User: The target is the PTS system sorbitol-specific IIB N-terminal component.
Target sequence: MAFNKVKIVKGSGGWGGPLIIEPTEKKNKVVYVTGGAKPETAVKIAELTGCELIDGFSQGVKDDEIACVIINCGGTLRCGIYPQKKIPTINIMKTGKSGPLAMFIKEDIYVSGVKPTNVEQL
Starting nanobody, numbered sequentially: QLQLVESGGGLVQAGGSMRLSCAASGFIEDNLAGWHRQAPGKQRELVAKILDDETYYDDSVKGRFTISRDNTKNTVYLQMNSLKVEDTAVYYCAARDHEEGEIKLYWGQGTQVTVSS

Backbone model:
């Protein structure tokens, strides 16, 4: 038994979700694509799921290996990149349905304002 | 296909300064970009990265190196001050892009930085 499911709910002032992240042997990577230090939310998700945590700037990752992506987006195109590819997207900013790709940002693929306390192992 | 070309490397004395540039063939405005380096016999390691207003620096360069970006020129810079012999390495520009079935990291060819004592 290598992986656990998690439920991720929006934080205060956030939007979207809840998301259920169910990793598999193929979809076993939690990837963050943020410019700063490793986000605590990404660490929590990887710890609870058992997924490999990857800095998306340190190595490339195939879409079909990604369990979810953590972003830090305030309303630009970046908010919708992964939702457009139907990859579960966790935004640590509170930003809702916004930006040039907003049409792909939906409650069943995107959740925002997420802090470590918003992640629960199922 | 994003192409990255580094420039600005060379020989510099310890305590000196150098600025590296990385010109991209396309828009990098919303892309995560930065610099890695590889010293002889060592693995490539992250030096600095920038995305929007967020920056990150490896502890070995913090306070001495500054990463910046000019979106009008599609160029990322690394200002290196107070250089040490330990900073000698090939410096690679990298940028993340997601255009195909993957999160893809594009690399430049590298530019040698040699710090002499």
């Amino acid at each position: 038994m290598a992986f656990n499911k998690v439920k991720i709910v929006k934080g205060s002032g956030g939007w979207g979700g809840p998301l259920i992240i169910e990793p598999t042997e193929k979809k076993n990577k939690v990837v963050y694509v943020t410019g700063g230090a490793k986000p605590e939310t990404a660490v929590k998700i990887a710890e609870l799921t058992g997924c490999e945590l990857i800095d998306g700037f340190s190595q490339g990752v195939k879409d079909d290996e990604i369990a979810c992506v953590i972003i830090n987006c305030g309303g630009t195109l970046r908010c919708g990149i992964y939702p457009q590819k139907k990859i579960p997207t966790i935004n640590i900013m509170k930003t809702g349905k916004s930006g040039p790709l907003a049409m792909f940002i939906k409650e069943d693929i995107y959740v925002s304002g997420v802090k470590p306390t918003n992640v629960e192992q199922l | 296909q994003l192409q990255l070309v580094e420039s600005g490397g060379g020989l510099v004395q310890a305590g000196g300064s150098m600025r590296l540039s990385c010109a991209a063939s396309g828009f990098i405005e919303d892309n995560l970009a930065g610099w890695h380096r590889q010293a002889p016999g060592k693995q490539r390691e992250l030096v600095a990265k920038i995305l929007d207003d967020e920056t990150y620096y490896d502890d070995s360069v913090k306070g001495r190196f500054t990463i910046s970006r000019d979106n009008t020129k599609n160029t990322v810079y690394l200002q290196m001050n107070s250089l040490k012999v330990e900073d000698t390495a090939v410096y690679y520009c990298a940028a993340r892009d997601h255009e195909e079935g993957e999160i893809k990291l594009y690399w430049g060819q590298g530019t040698q930085v040699t710090v002499s004592s």

Expert: All structures and binding effects discussed here come from computation rather than measurement.

User: The first trial is His98→Asn + Gly101→Pro, in the binder's CDR3. What happens?

Expert: The pair is predicted to be harmless but no better, so the starting design remains the baseline. His98 hydrogen-bonds to target Asp63 and touches Ile81, Tyr82 and Lys85, whereas Asn98 rests against target Leu77 and Ile81. Pro101 trades a backbone bond with target Asp63 for one with Lys85. Gains and losses may roughly cancel.

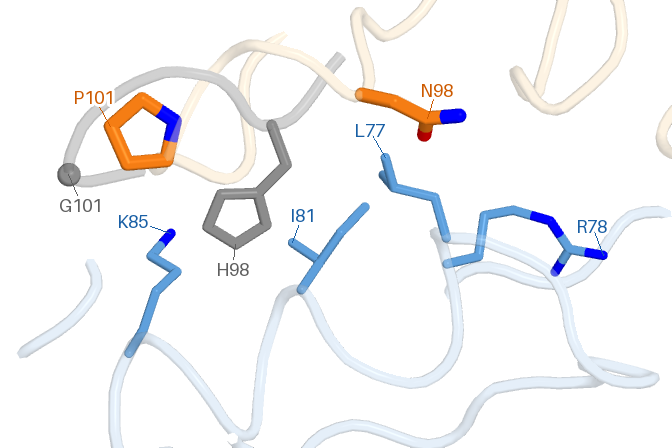
His98→Asn + Gly101→Pro near target Leu77, Ile81 and Lys85, with the old binder overlaid on the new pose, old side chains gray, new ones orange and target residues blue. Throughout, dashed lines are the polar contacts of just the one model drawn; some don't hold up in repeat predictions, and the text doesn't count them.

User: What about Leu32→Ile in CDR1?

Expert: It is expected to enhance affinity greatly and becomes the baseline. Leucine contacts only target Phe57, while isoleucine also reaches Val33 and Thr34. Nearby, binder Asp30 gains hydrogen bonds to target Thr76 and the Arg78 backbone, plus a salt bridge with Arg78. Branching closer to the backbone may fit this surface better.

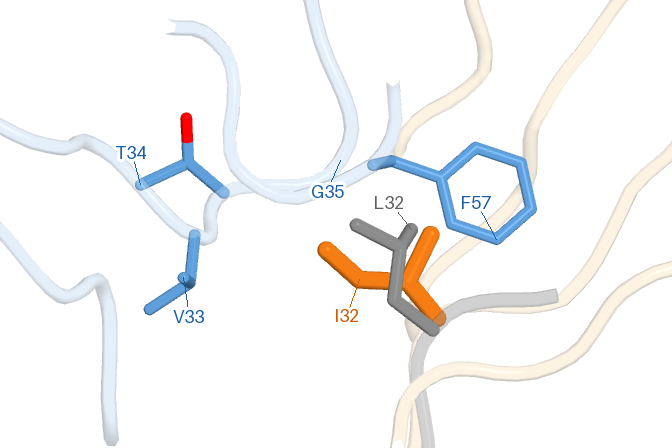
Leu32→Ile beside target Val33, Thr34 and Phe57.

User: And Lys49→His + Ile103→Glu, in CDR2 and CDR3?

Expert: This variant underperforms badly in silico, with no reliable binding pose. In the baseline, Lys49 forms a salt bridge with target Asp55 and bonds to the Thr34 backbone, while binder Ile103 nestles against target Val31, Ile66 and Tyr82. Losing the salt bridge or putting charge in that hydrophobic patch could each be responsible.

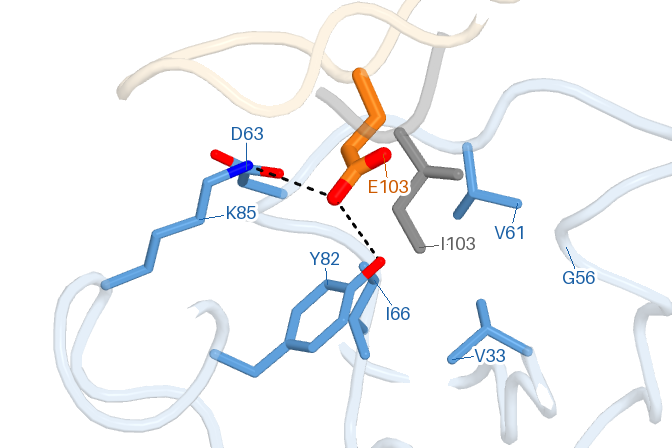
Ile103→Glu among target Val61, Ile66 and Tyr82.

User: How does Asp30→Tyr in CDR1 fare?

Expert: It is predicted to be very harmful. Asp30 pairs with target Arg78 and hydrogen-bonds to Thr76 and the backbone of Leu77 and Arg78. The tyrosine variant cannot be placed with confidence, but a bulky, neutral ring probably cannot replace a small carboxylate here.

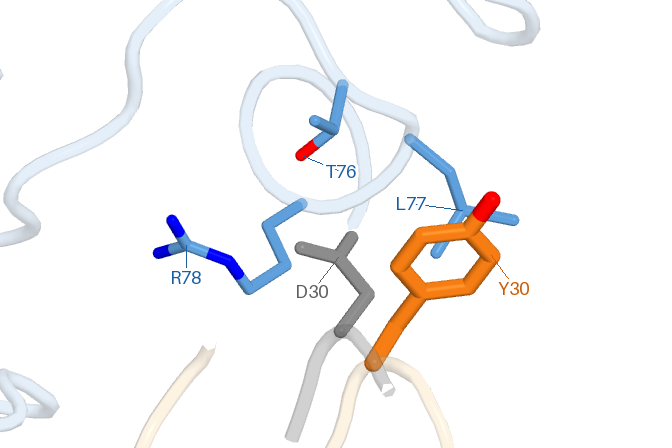
Asp30→Tyr near target Thr76, Leu77 and Arg78.

User: What does Gly101→Ala do?

Expert: It is expected to reduce affinity. Glycine bonds through its backbone to target Asp63, whereas alanine only grazes Asp63 and Lys85. Binder Glu102 also loses its backbone bond to target Asp63, suggesting that the added methyl shifts the loop.

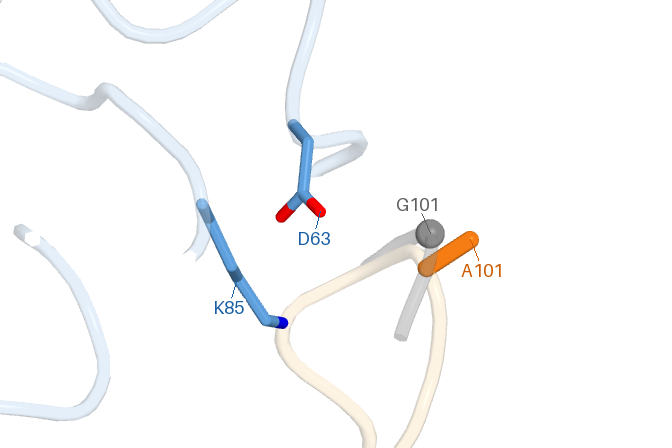
Gly101→Ala beside target Asp63 and Lys85.

User: And Ala33→Met + Gly101→His, in CDR1 and CDR3?

Expert: Together they are predicted to be harmless, without displacing the baseline. Binder residue 33 only brushes target Phe57 either way, and His101 gives up glycine's bonds to target Asp63. The contacts do not explain why this pair is tolerated when Gly101→Ala is not.

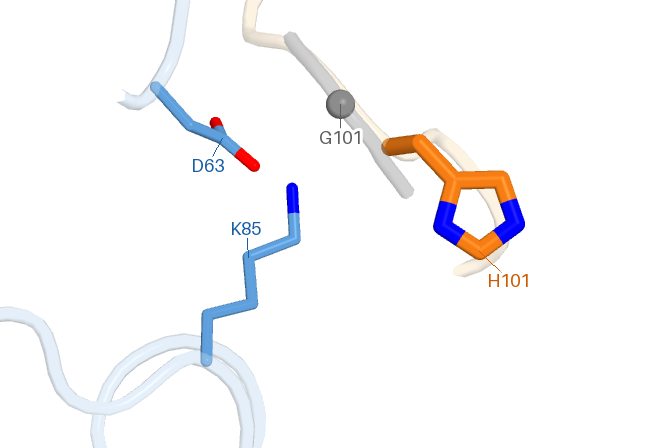
Gly101→His beside target Asp63 and Lys85.

User: What happens with Ile103→Val?

Expert: It is expected to reduce affinity sharply. Isoleucine lies against target Val31, Gly56, Ile66 and Tyr82 and shares a backbone hydrogen bond with Val61. The valine variant has no dependable pose. With one carbon fewer, it may leave the hydrophobic patch underfilled.

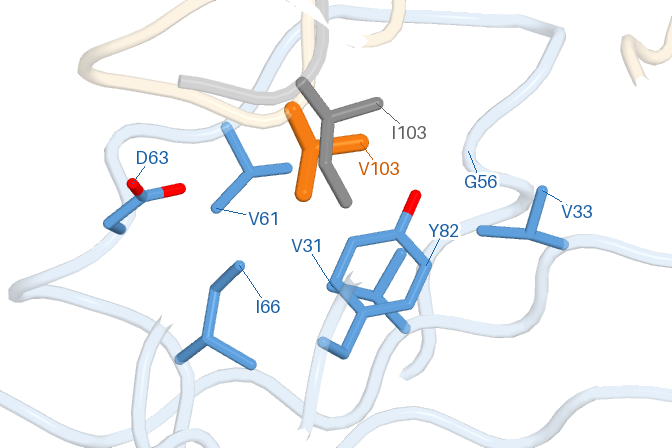
Ile103→Val among target Val31, Val61, Ile66 and Tyr82.

User: How about Ala33→Val + Glu54→Leu, in CDR1 and CDR2?

Expert: The pair underperforms in silico. Val33, like the alanine it replaces, hardly meets target Phe57. Glu54 covers target Gly35 and Gly36 and hydrogen-bonds to Asn72, while leucine keeps only the Gly35 contact. The lost polar bond is a plausible cause, though neither mutation is tested alone.

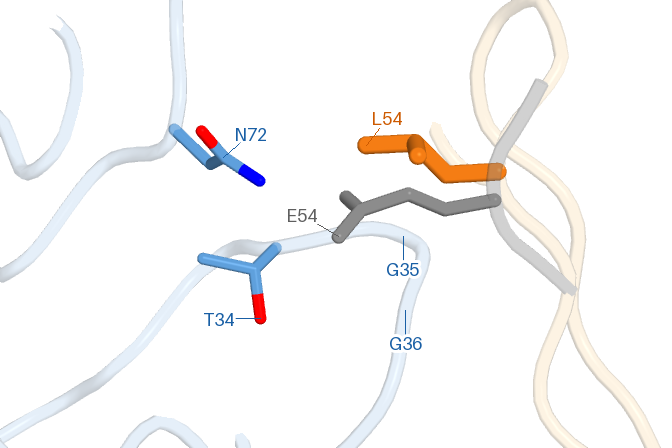
Glu54→Leu near target Gly35, Gly36 and Asn72.

User: And Ile32→Glu?

Expert: This mutation is predicted to be harmful. Glutamate touches target Gly35 and Phe57 but loses Val33 and Thr34, and its negative charge sits near target Asp55, which probably repels it. Binder Asp30 also loses two hydrogen bonds' partners, target Thr76 and the Arg78 backbone.

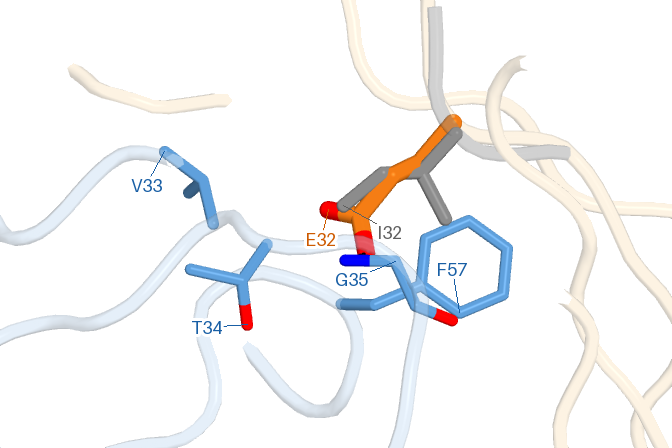
Ile32→Glu beside target Val33, Thr34, Gly35 and Phe57.

User: What comes of Arg96→Asn in CDR3?

Expert: It outperforms the baseline in silico and is carried forward. Arginine contacts target Val33 and bonds to Tyr82, whereas asparagine only skims the surface. Binder His98 gains a bond to target Asp63 and contact with Lys85, but binder Asp30 loses hydrogen bonds and its salt bridge. These mixed changes do not clearly explain the gain.

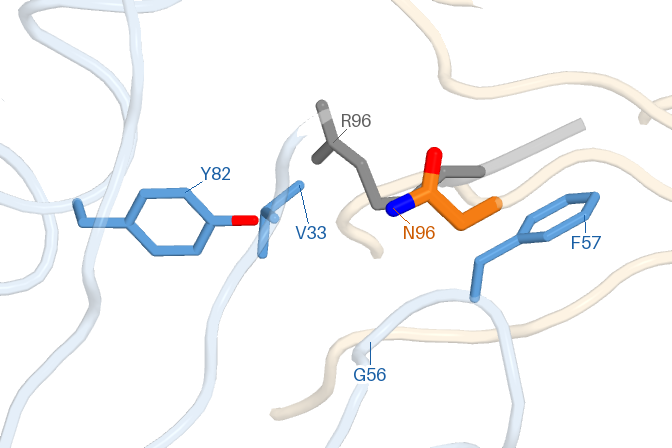
Arg96→Asn near target Val33, Phe57 and Tyr82.

User: What if Ile32→Leu is made on this baseline?

Expert: Returning to leucine is expected to reduce affinity. Both residues now touch target Val33, Thr34 and Phe57, although binder His98 loses its bond to target Asp63 as other bonds form. Isoleucine is favored in both backgrounds, perhaps through finer shape complementarity.

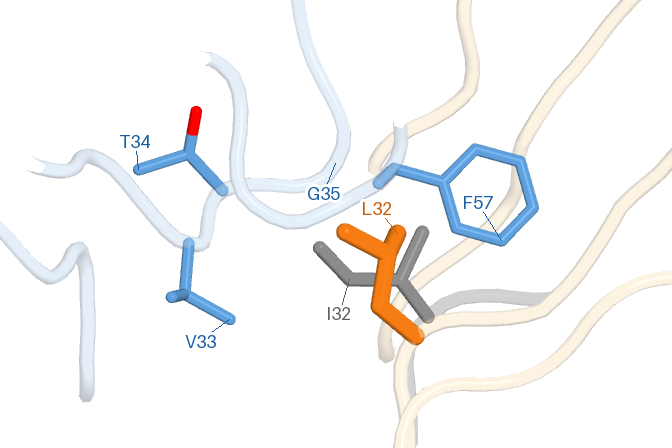
Ile32→Leu beside target Val33, Thr34 and Phe57.

User: And Asn96→Ile?

Expert: It is predicted to be neutral, so Asn96 stays. Isoleucine settles against target Phe57 and binder Asp30 regains hydrogen bonds, but binder His98 loses its bond to target Asp63 and contact with Lys85. Gains in one loop seem to offset losses in the other.

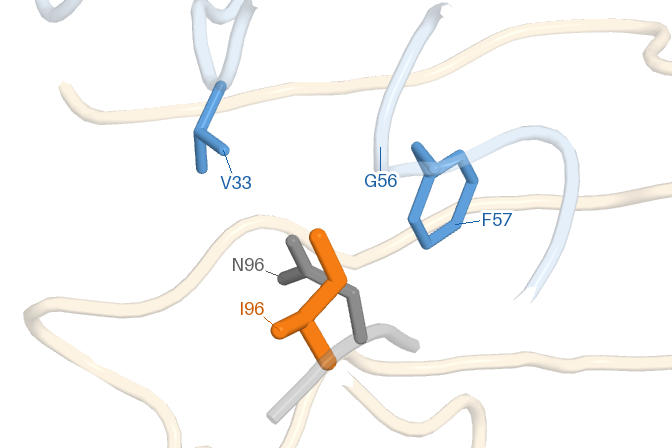
Asn96→Ile near target Val33, Gly56 and Phe57.

User: How does Ile28→Thr + Ala33→Ser in CDR1 do?

Expert: The pair is predicted to be helpful and joins the baseline. Before and after, binder residue 28 has no lasting target contact and residue 33 scarcely reaches target Phe57. Binder Asp30, however, recovers its bond to target Thr76 and salt bridge with Arg78, and binder Glu102 meets target Lys62. The benefit is probably indirect and cannot be assigned to either mutation.

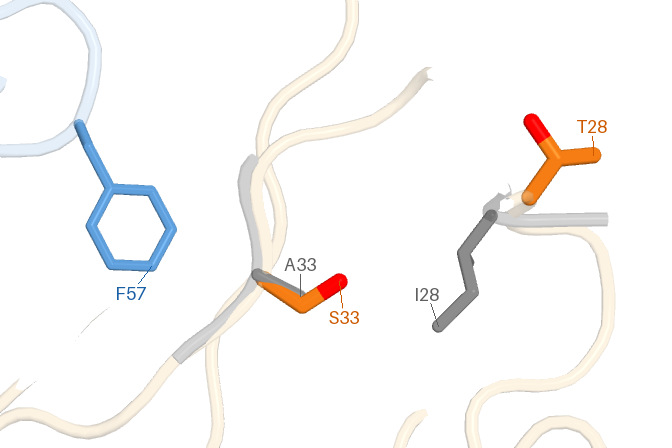
Ile28→Thr + Ala33→Ser with target Phe57.

User: What about Ile32→Trp + Asn96→Val?

Expert: In silico, it underperforms by a wide margin. Tryptophan exchanges target Thr34 for Arg78, and valine leans on target Phe57. Binder Glu54 and Tyr56 both lose bonds to the target Gly35 backbone. Since isoleucine is tolerated at 96, tryptophan's bulk is the likelier cause, though it is not isolated.

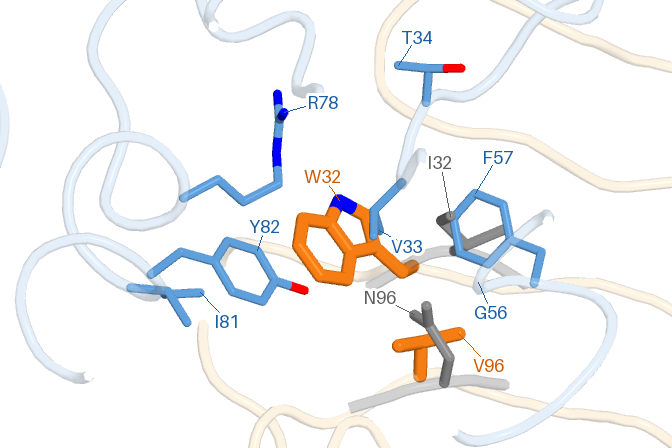
Ile32→Trp + Asn96→Val among target Val33, Thr34, Phe57 and Arg78.

User: And Leu105→His in CDR3?

Expert: It is expected to reduce affinity greatly. Leucine lies across target Phe57, Ser58 and Gln59. Histidine keeps the latter contacts but replaces the packing against Phe57 with a bond to its backbone, and binder Asp30 loses its salt bridge. A polar bond appears to be a poor substitute for hydrophobic cover here.

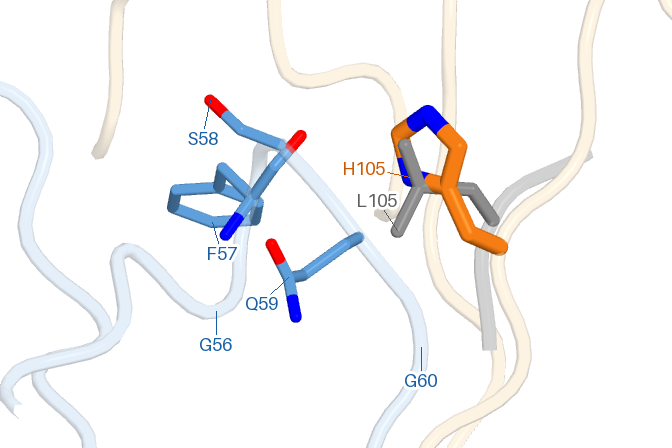
Leu105→His beside target Phe57, Ser58 and Gln59.

User: What does Gly101→Asn + Ile103→Val do?

Expert: The combination is predicted to be very harmful. Backbone bonds to target Asp63 and Val61 survive, but valine loses target Ile66 while keeping Tyr82. Ile103→Val alone does similar damage on an earlier baseline, so it probably accounts for much of this.

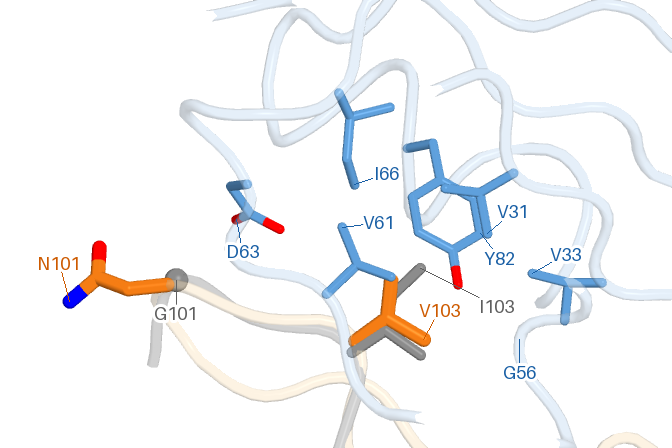
Gly101→Asn + Ile103→Val near target Val61, Asp63, Ile66 and Tyr82.

User: And Ile103→Phe?

Expert: It underperforms heavily in silico. The ring keeps isoleucine's contacts and adds target Val31, Val33 and Val69. Elsewhere, binder Asp30 loses its bond to target Thr76, and binder Ile32 and His98 lose contact with target Thr34 and Ile81, respectively. An oversized side chain may push the rest of the interface out of place.

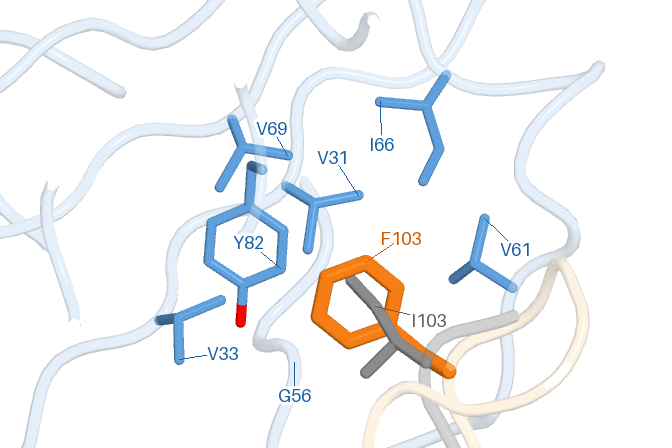
Ile103→Phe among target Val31, Val33, Ile66, Val69 and Tyr82.

User: Which design is best overall, and what does this target want from a binder?

Expert: The best carries Ile28→Thr + Leu32→Ile + Ala33→Ser + Arg96→Asn. It far outperforms the start in silico, with a confidently predicted interface.
Final sequence: QLQLVESGGGLVQAGGSMRLSCAASGFTEDNISGWHRQAPGKQRELVAKILDDETYYDDSVKGRFTISRDNTKNTVYLQMNSLKVEDTAVYYCAANDHEEGEIKLYWGQGTQVTVSS

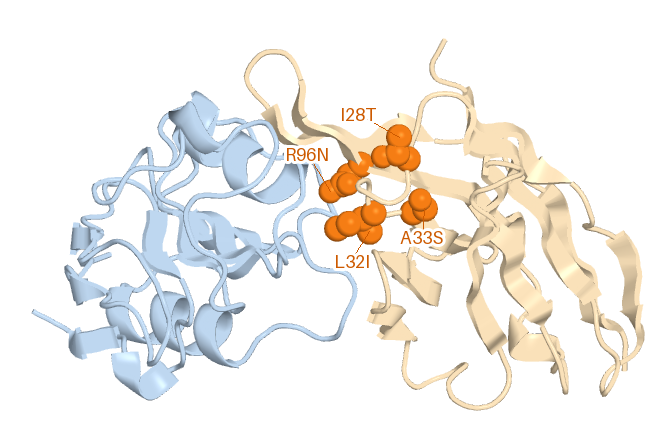
The whole final complex, with the target pale blue, the binder pale orange and side chains that differ from the start as orange spheres.

The predictions favor closely fitted aliphatic side chains: binder Ile32 against target Val33, Thr34 and Phe57, binder Ile103 against target Ile66 and Tyr82, and binder Leu105 over target Phe57. The binder's His36, Leu46 and Ala94 also surround that ring.

Around this core, they favor complementary polar groups. Binder Asp30 and Asp52 pair with target Arg78, binder Lys49 with target Asp55, and binder Glu54 with target Asn72, although only Asp30 is tested alone. Binder position 96 does better with asparagine than arginine and accepts isoleucine. Thr28 and Ser33 help the binder as a pair, and its Gly101 is a sound default.

The predictions argue against tyrosine at binder position 30, leucine, negative charge and probably great bulk at 32, histidine at 105, and either shrinking or enlarging Ile103. Extra local contacts do not by themselves improve predicted affinity.